The binder, an antibody Fv, covers a surface made mostly of strands, plus a short loop, on a DUF1653 domain-containing protein from unclassified Caudoviricetes.

Target sequence: MTNNPITTSRVLHYKPRNTNYRMLHHNVKIKSSDGSWELGCVYQDKDSGNIYTRPYSMFDIGNWEIVK

Starting design: VH: EVQLVESGPGLVQPSQSLSITCTVSGFSLTSDDVHWVRQSPGKGLEWLGVIWSKGYPQYNAAFISRLSITKDNSKSQVFFKMNSLQPNDTAVYYCDREDDKTYIIDYWGQGTLVTVSA VL: DVLMTQSPLSLPVSLGDQASISCRSSQTIVNDKGDNWLEWYLQKPGQSPKLLIYKASNRFYGVPDRFSGSGSGTDFTLKISRVEAEDLGVYYCFQDFSPPLTFGGGTKLEIK

Modelled complex:
């Protein structure tokens, strides 16, 4: 299994919108439409306060950057 | 001028709860984050947890079962509560500011000594 | 957890000497952009820690230029070019990259 450094990150930067996110929870189980479970995270927009969830597999490395 | 001031009970009996208030000035709790760190002779400096500017706490896993961090933005106060204290929880407790632009923990309070009687 | 190992534990010096303090992390604390999330703090006797160096090499406000930080990845050094009496105390390195956030054990700078 490939180690993804996002799985231990504290702050992510999304380049296209120049937005930063706090990582609230790691290693959450997210149910996919095919009935399988995959690991992901819960994160919060630093400015708006909106909370999102996303599987780790859906982070495009070209658009996302680990701040810390 | 950024300032943080911890106010705690000084002496705590074993198995009791610890409550510390961190009063901040020179920055807003709506923008910056506040961390908690303690310092003891046996374990040195230990990070305990943080409360993010948007009010979400995160805890060191070693303390998560007995630690609660909350705040009141309008009073510029952060509240630290730890349950079930034992003598090895004797330490100086600090609150620290993380700047929301740099993400650096740059300013510490003076600390408050908490002694858990043997 | 990321273990932060400082050496030496005690560093006796004469005033005017150069001092060098090492900090090693058990895993990398550098992000993709090359930022090292490593801070140095000085705790003078009877005081709380004060920030000296952030992101391995940047001096904080009011920190004299005789302090310099270097290193990358897992191996970091704090240097003091000419030790003054006000520099005495305990120096801590700190990683702010991977939770739980962790401190080194400290290096006590003292007059021999």

All structures and outcomes here are computed rather than measured, so each verdict on binding is a prediction from a modelled interface. Numbering is sequential along each chain, not by an antibody scheme. Binder residues are marked VH or VL, and unmarked residues are the target's. Each mutant is made from the best design so far and compared with it.

## Mutant 1

Should VH W52Y/Y56N/Q58N go into affinity maturation?

It is optional, since predicted binding is about the same, and the starting design stays. Tyrosine lies against R22 as tryptophan did. VH N56 still touches L24 and trades a hydrogen bond to H25 for one to Q44, while VH N58 loses the bonds to the M23 and L24 backbone.

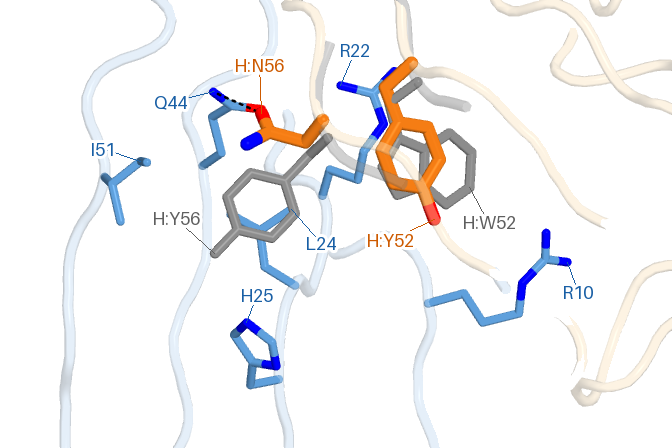
VH W52Y/Y56N near R22, L24, H25 and Q44, with old side chains gray, new ones orange and target residues blue. In every panel, a dashed line is a polar contact in that particular model; the description keeps to bonds found in a majority of the models.

## Mutant 2

Would you agree that VH D33Y/K54L is predicted to bind better?

No, it is predicted to bind worse. Tyrosine touches and hydrogen-bonds to R22 but cannot keep aspartate's salt bridge. Leucine retains Q44 while losing G49 and the bond to the D47 backbone. Either substitution could be responsible.

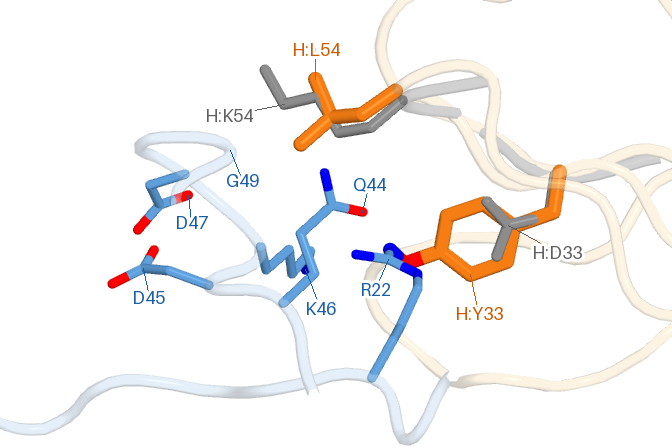
VH D33Y/K54L with R22, Q44, D47 and G49.

## Mutant 3

What effect does VH Y56P have on modelled affinity?

Modelled affinity falls sharply. The CDR-H2 tyrosine rests on L24 and hydrogen-bonds to H25, whereas the mutant cannot be placed reliably. Since asparagine is tolerated in mutant 1, the likely problem is proline's constraint on the loop backbone.

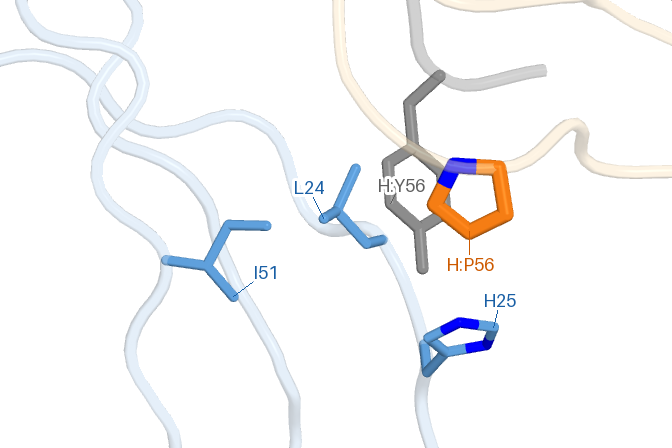
VH Y56P beside L24, H25 and I51.

## Mutant 4

How does VL D96I/F97L/P99Q affect the computed favourability of binding?

It is predicted to drop steeply. Originally, VL D96 forms salt bridges with R10 and K68, VL F97 touches K68 and VL P99 touches R10. The new contacts are uncertain. Losing the acid is a plausible cause, though it is not isolated.

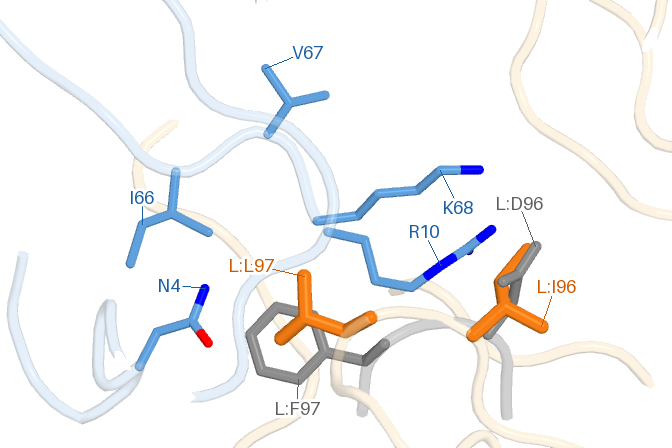
VL D96I/F97L near R10, V67 and K68.

## Mutant 5

If you introduce VH D33F, what is expected to happen to binding?

Predicted binding decreases. Phenylalanine cannot form the salt bridge to R22, and no dependable pose emerges. Together with mutant 2, this suggests that a small acid suits this CDR-H1 position better than an aromatic ring.

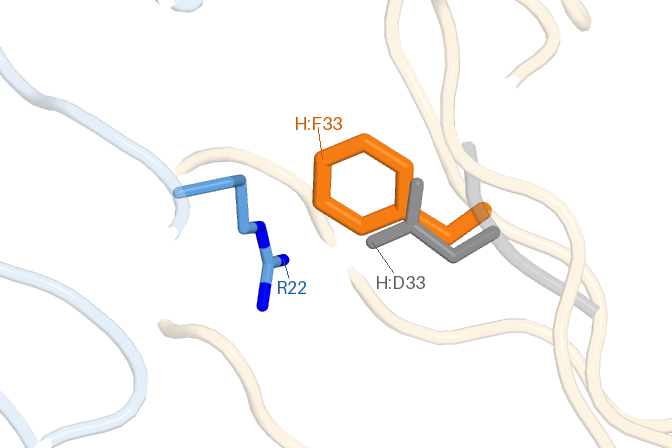
VH D33F beside R22.

## Mutant 6

Is VH D100N with VL D96L/F97L a better predicted binder?

No, it is predicted to be far poorer, and its placement is unclear. The original VH D100 only grazes K46, while VL D96 and VL F97 both meet K68. As in mutant 4, a hydrophobic residue replaces the acid bridging R10 and K68, probably leaving those charges less well compensated.

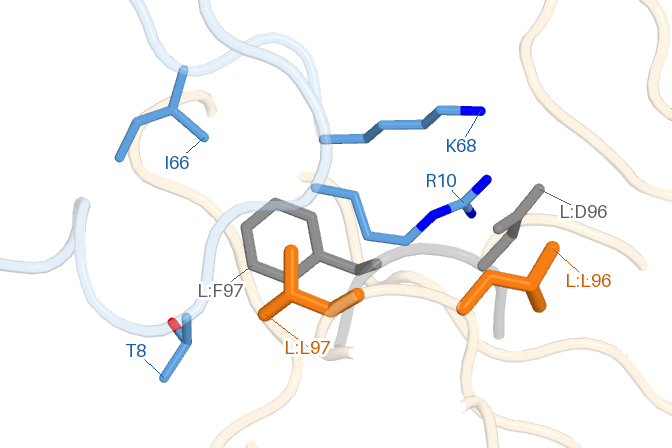
VL D96L/F97L with R10, I66 and K68.

## Mutant 7

Does VH Y56F/Y103F with VL F97L belong in affinity maturation?

It is optional: modelled binding hardly changes, and it is not kept. Removing the hydroxyls costs hydrogen bonds to H25 and N20, but VH F56 still meets L24, and VH F103 lies against V11, N20, K46 and V67. VL L97 retains K68. New contacts, including a salt bridge from VH D33 to K46, may offset the losses.

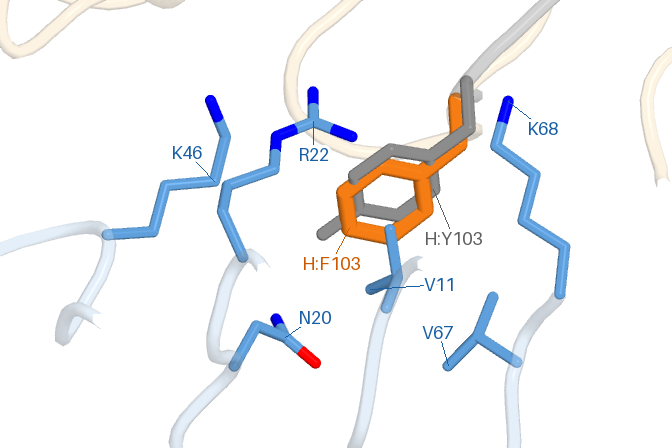
VH Y103F among V11, N20, K46 and V67.

## Mutant 8

Do you agree that VH Y56D/Y103R improves predicted binding?

No, predicted binding is much worse, with no trustworthy pose. Charged residues replace the ring on L24 and the ring among V11, K46, V67 and K68. Arginine seems ill suited to a site of valines and lysines, but the aspartate may also contribute.

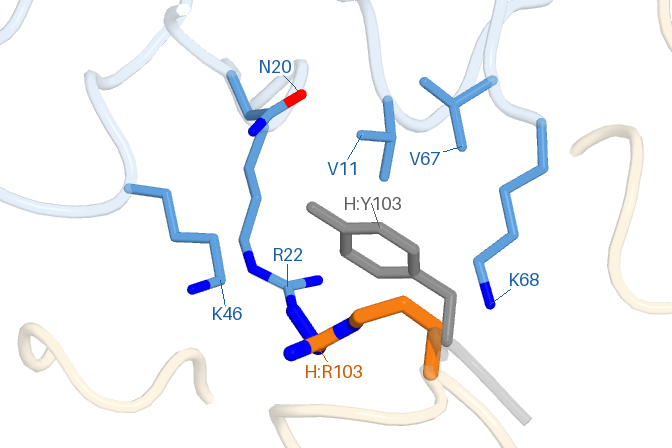
VH Y103R among V11, K46, V67 and K68.

## Mutant 9

What does VH S53Y with VL W37K/F97Y do to computed affinity?

Computed affinity decreases greatly, and the new contacts cannot be assigned. Beforehand, VH S53 has no stable partner, VL F97 touches K68, and VL W37 covers V67 and K68 while bonding to the V67 backbone. Replacing that tryptophan with a positive charge near K68 is one possible cause.

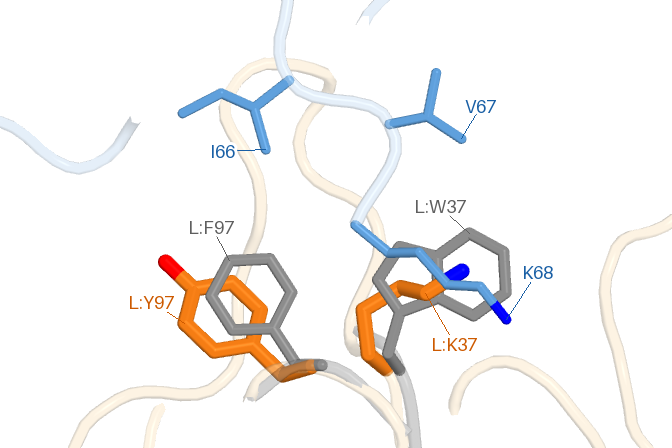
VL W37K/F97Y laid onto the earlier design's pose, near I66, V67 and K68.

## Mutant 10

How does the modelled favourability of binding respond to VL K33E/D96N?

It is predicted to go down, and the pose is uncertain. Glutamate replaces a lysine lying against E65, which may cause repulsion. Asparagine keeps roughly the shape of VL D96 but lacks the charge that pairs with R10 and K68. The two effects cannot be separated.

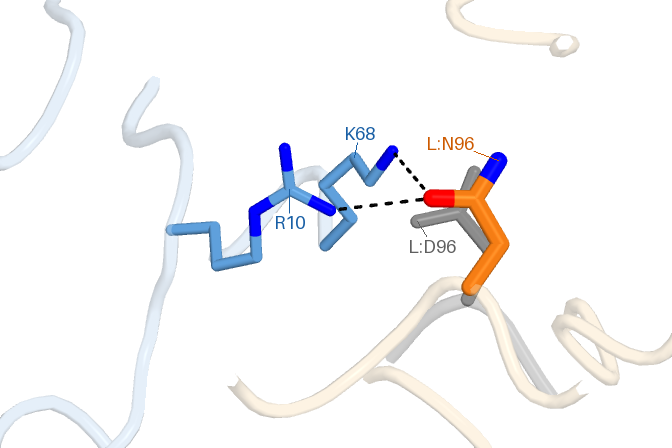
VL D96N beside R10 and K68.

## Mutant 11

If you make VH W52D, what happens to predicted binding?

Predicted binding weakens. Aspartate touches R22, as tryptophan did, but forms no salt bridge despite its opposite charge. This position seems to need a larger, less polar surface against the arginine.

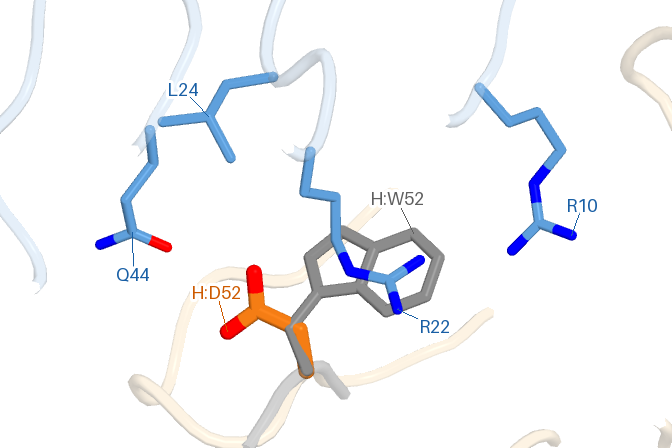
VH W52D with R10, R22, L24 and Q44.

## Mutant 12

Is VL F97L alone expected to bind better than the best design so far?

Yes, it is the better predicted binder and is carried forward. Phenylalanine's contact with K68 gives way to a faint one between leucine and R10. Elsewhere, VH K54 gains packing against D47, VH Y56 against I51 and VL N31 against K68. The VH E98 salt bridge to K68 and hydrogen bonds to M23 and N20 disappear, so the contacts offer no clear explanation.

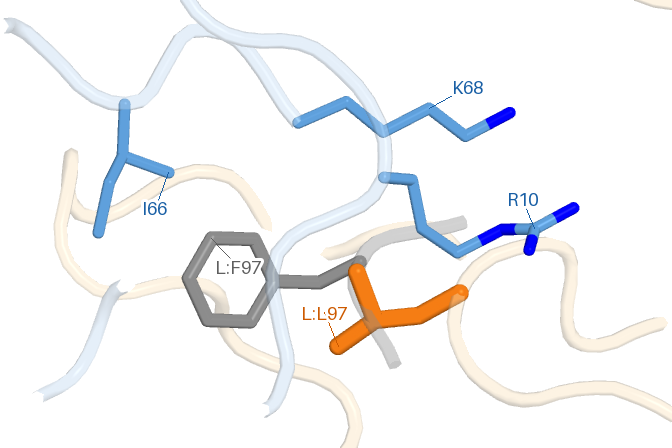
VL F97L near R10, I66 and K68.

## Mutant 13

Should affinity maturation include VH W52L/S53N/D100Y?

Yes, it boosts predicted binding, and all three substitutions are kept. Leucine maintains the contact with R22. Unlike serine, VH N53 hydrogen-bonds to both the backbone and side chain of K46, while VH Y100 finds no lasting partner. Salt bridges also form from VH D33 to K46 and VH E98 to K68. Engaging K46 may explain the gain, but no single substitution can be credited.

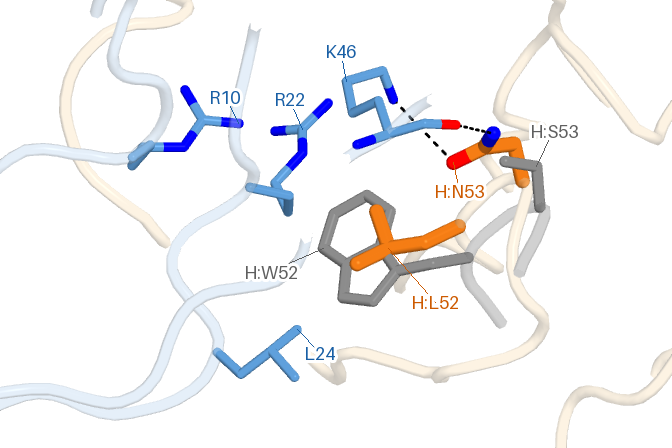
VH W52L/S53N with R22, L24 and K46.

## Mutant 14

Would you agree that VH K54P with VL S98N/P99R strengthens modelled binding?

No, modelled binding is far weaker. Proline touches L24 instead of Q44, D47 and G49, and both VH N53 and VH D33 lose their bonds to K46. VL N98 loses serine's light contact with R10, while VL R99 brings a like charge close to it. Both the disrupted loop contacts and repulsion may contribute.

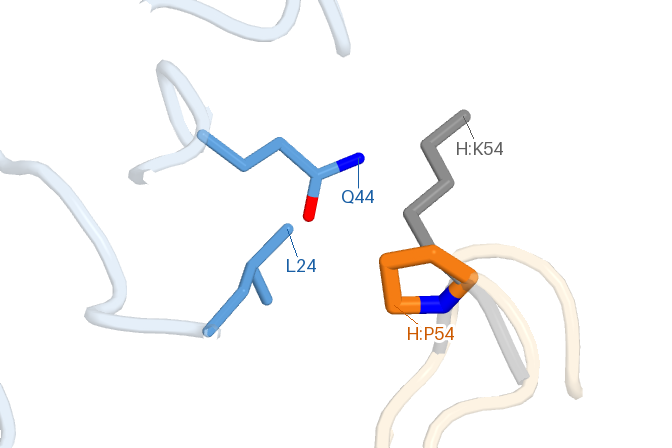
VH K54P near L24 and Q44, with the old binder laid onto the new pose.

## Mutant 15

How does VH Y103W with VL P99D change predicted affinity?

Predicted affinity increases, and both substitutions are kept. Tryptophan preserves tyrosine's contacts with V11, K46 and V67 and its backbone hydrogen bond to K68, and also reaches N20. VH N53 now nestles against K46. VL D99 only brushes R10, where proline sat against it, though its charge may suit that basic patch. Either substitution could supply the gain.

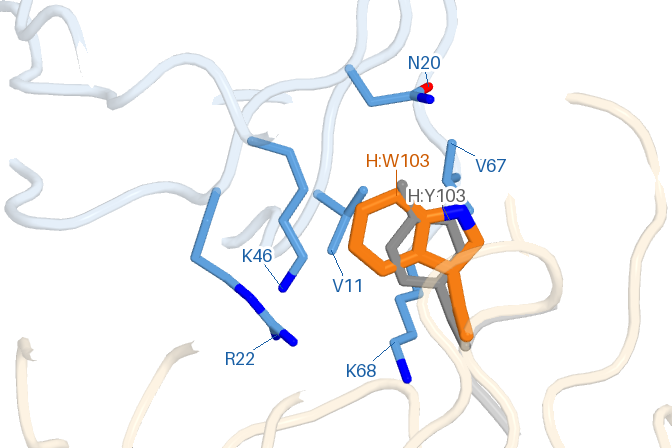
VH Y103W among V11, N20, K46, V67 and K68.

## What the target wants

The best design overall carries VH W52L/S53N/D100Y/Y103W and VL F97L/P99D. It is predicted to bind far better than the start, with a confidently modelled interface.

Final design: VH: EVQLVESGPGLVQPSQSLSITCTVSGFSLTSDDVHWVRQSPGKGLEWLGVILNKGYPQYNAAFISRLSITKDNSKSQVFFKMNSLQPNDTAVYYCDREDYKTWIIDYWGQGTLVTVSA VL: DVLMTQSPLSLPVSLGDQASISCRSSQTIVNDKGDNWLEWYLQKPGQSPKLLIYKASNRFYGVPDRFSGSGSGTDFTLKISRVEAEDLGVYYCFQDLSDPLTFGGGTKLEIK

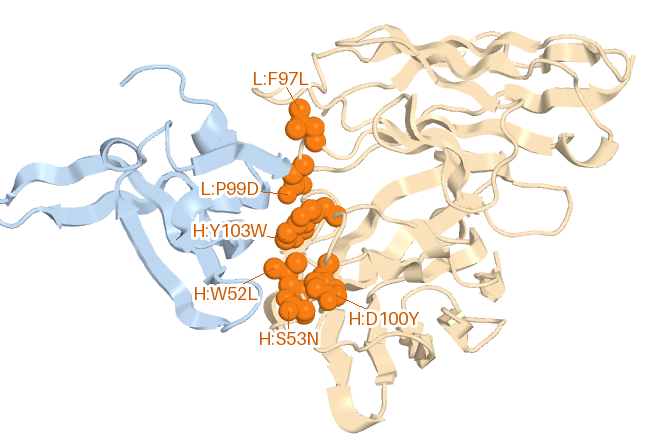
The final complex, with the target pale blue, the binder pale orange and side chains that differ from the start as orange spheres.

The predictions favor acids facing the target's basic residues: VH D33 at R22 and K46, VH E98 at R22 and K68, and VL D96 at R10 and K68. They also favor aromatic rings around V67, supplied by VH W103 and VL W37. Leucine suffices at VH 52 and is preferred to phenylalanine at VL 97. Polar VH N53 and VH K54 hold the target's loop at K46 and D47, while VH 56 accepts tyrosine, phenylalanine or asparagine against L24.

The predictions argue against phenylalanine at VH 33, aspartate at VH 52 and proline at VH 56. With less certainty, because the substitutions come in groups, they also discourage proline at VH 54, removing the acid at VL 96, and placing positive charges at VH 103, VL 37 or VL 99, beside the target's own lysines and arginines.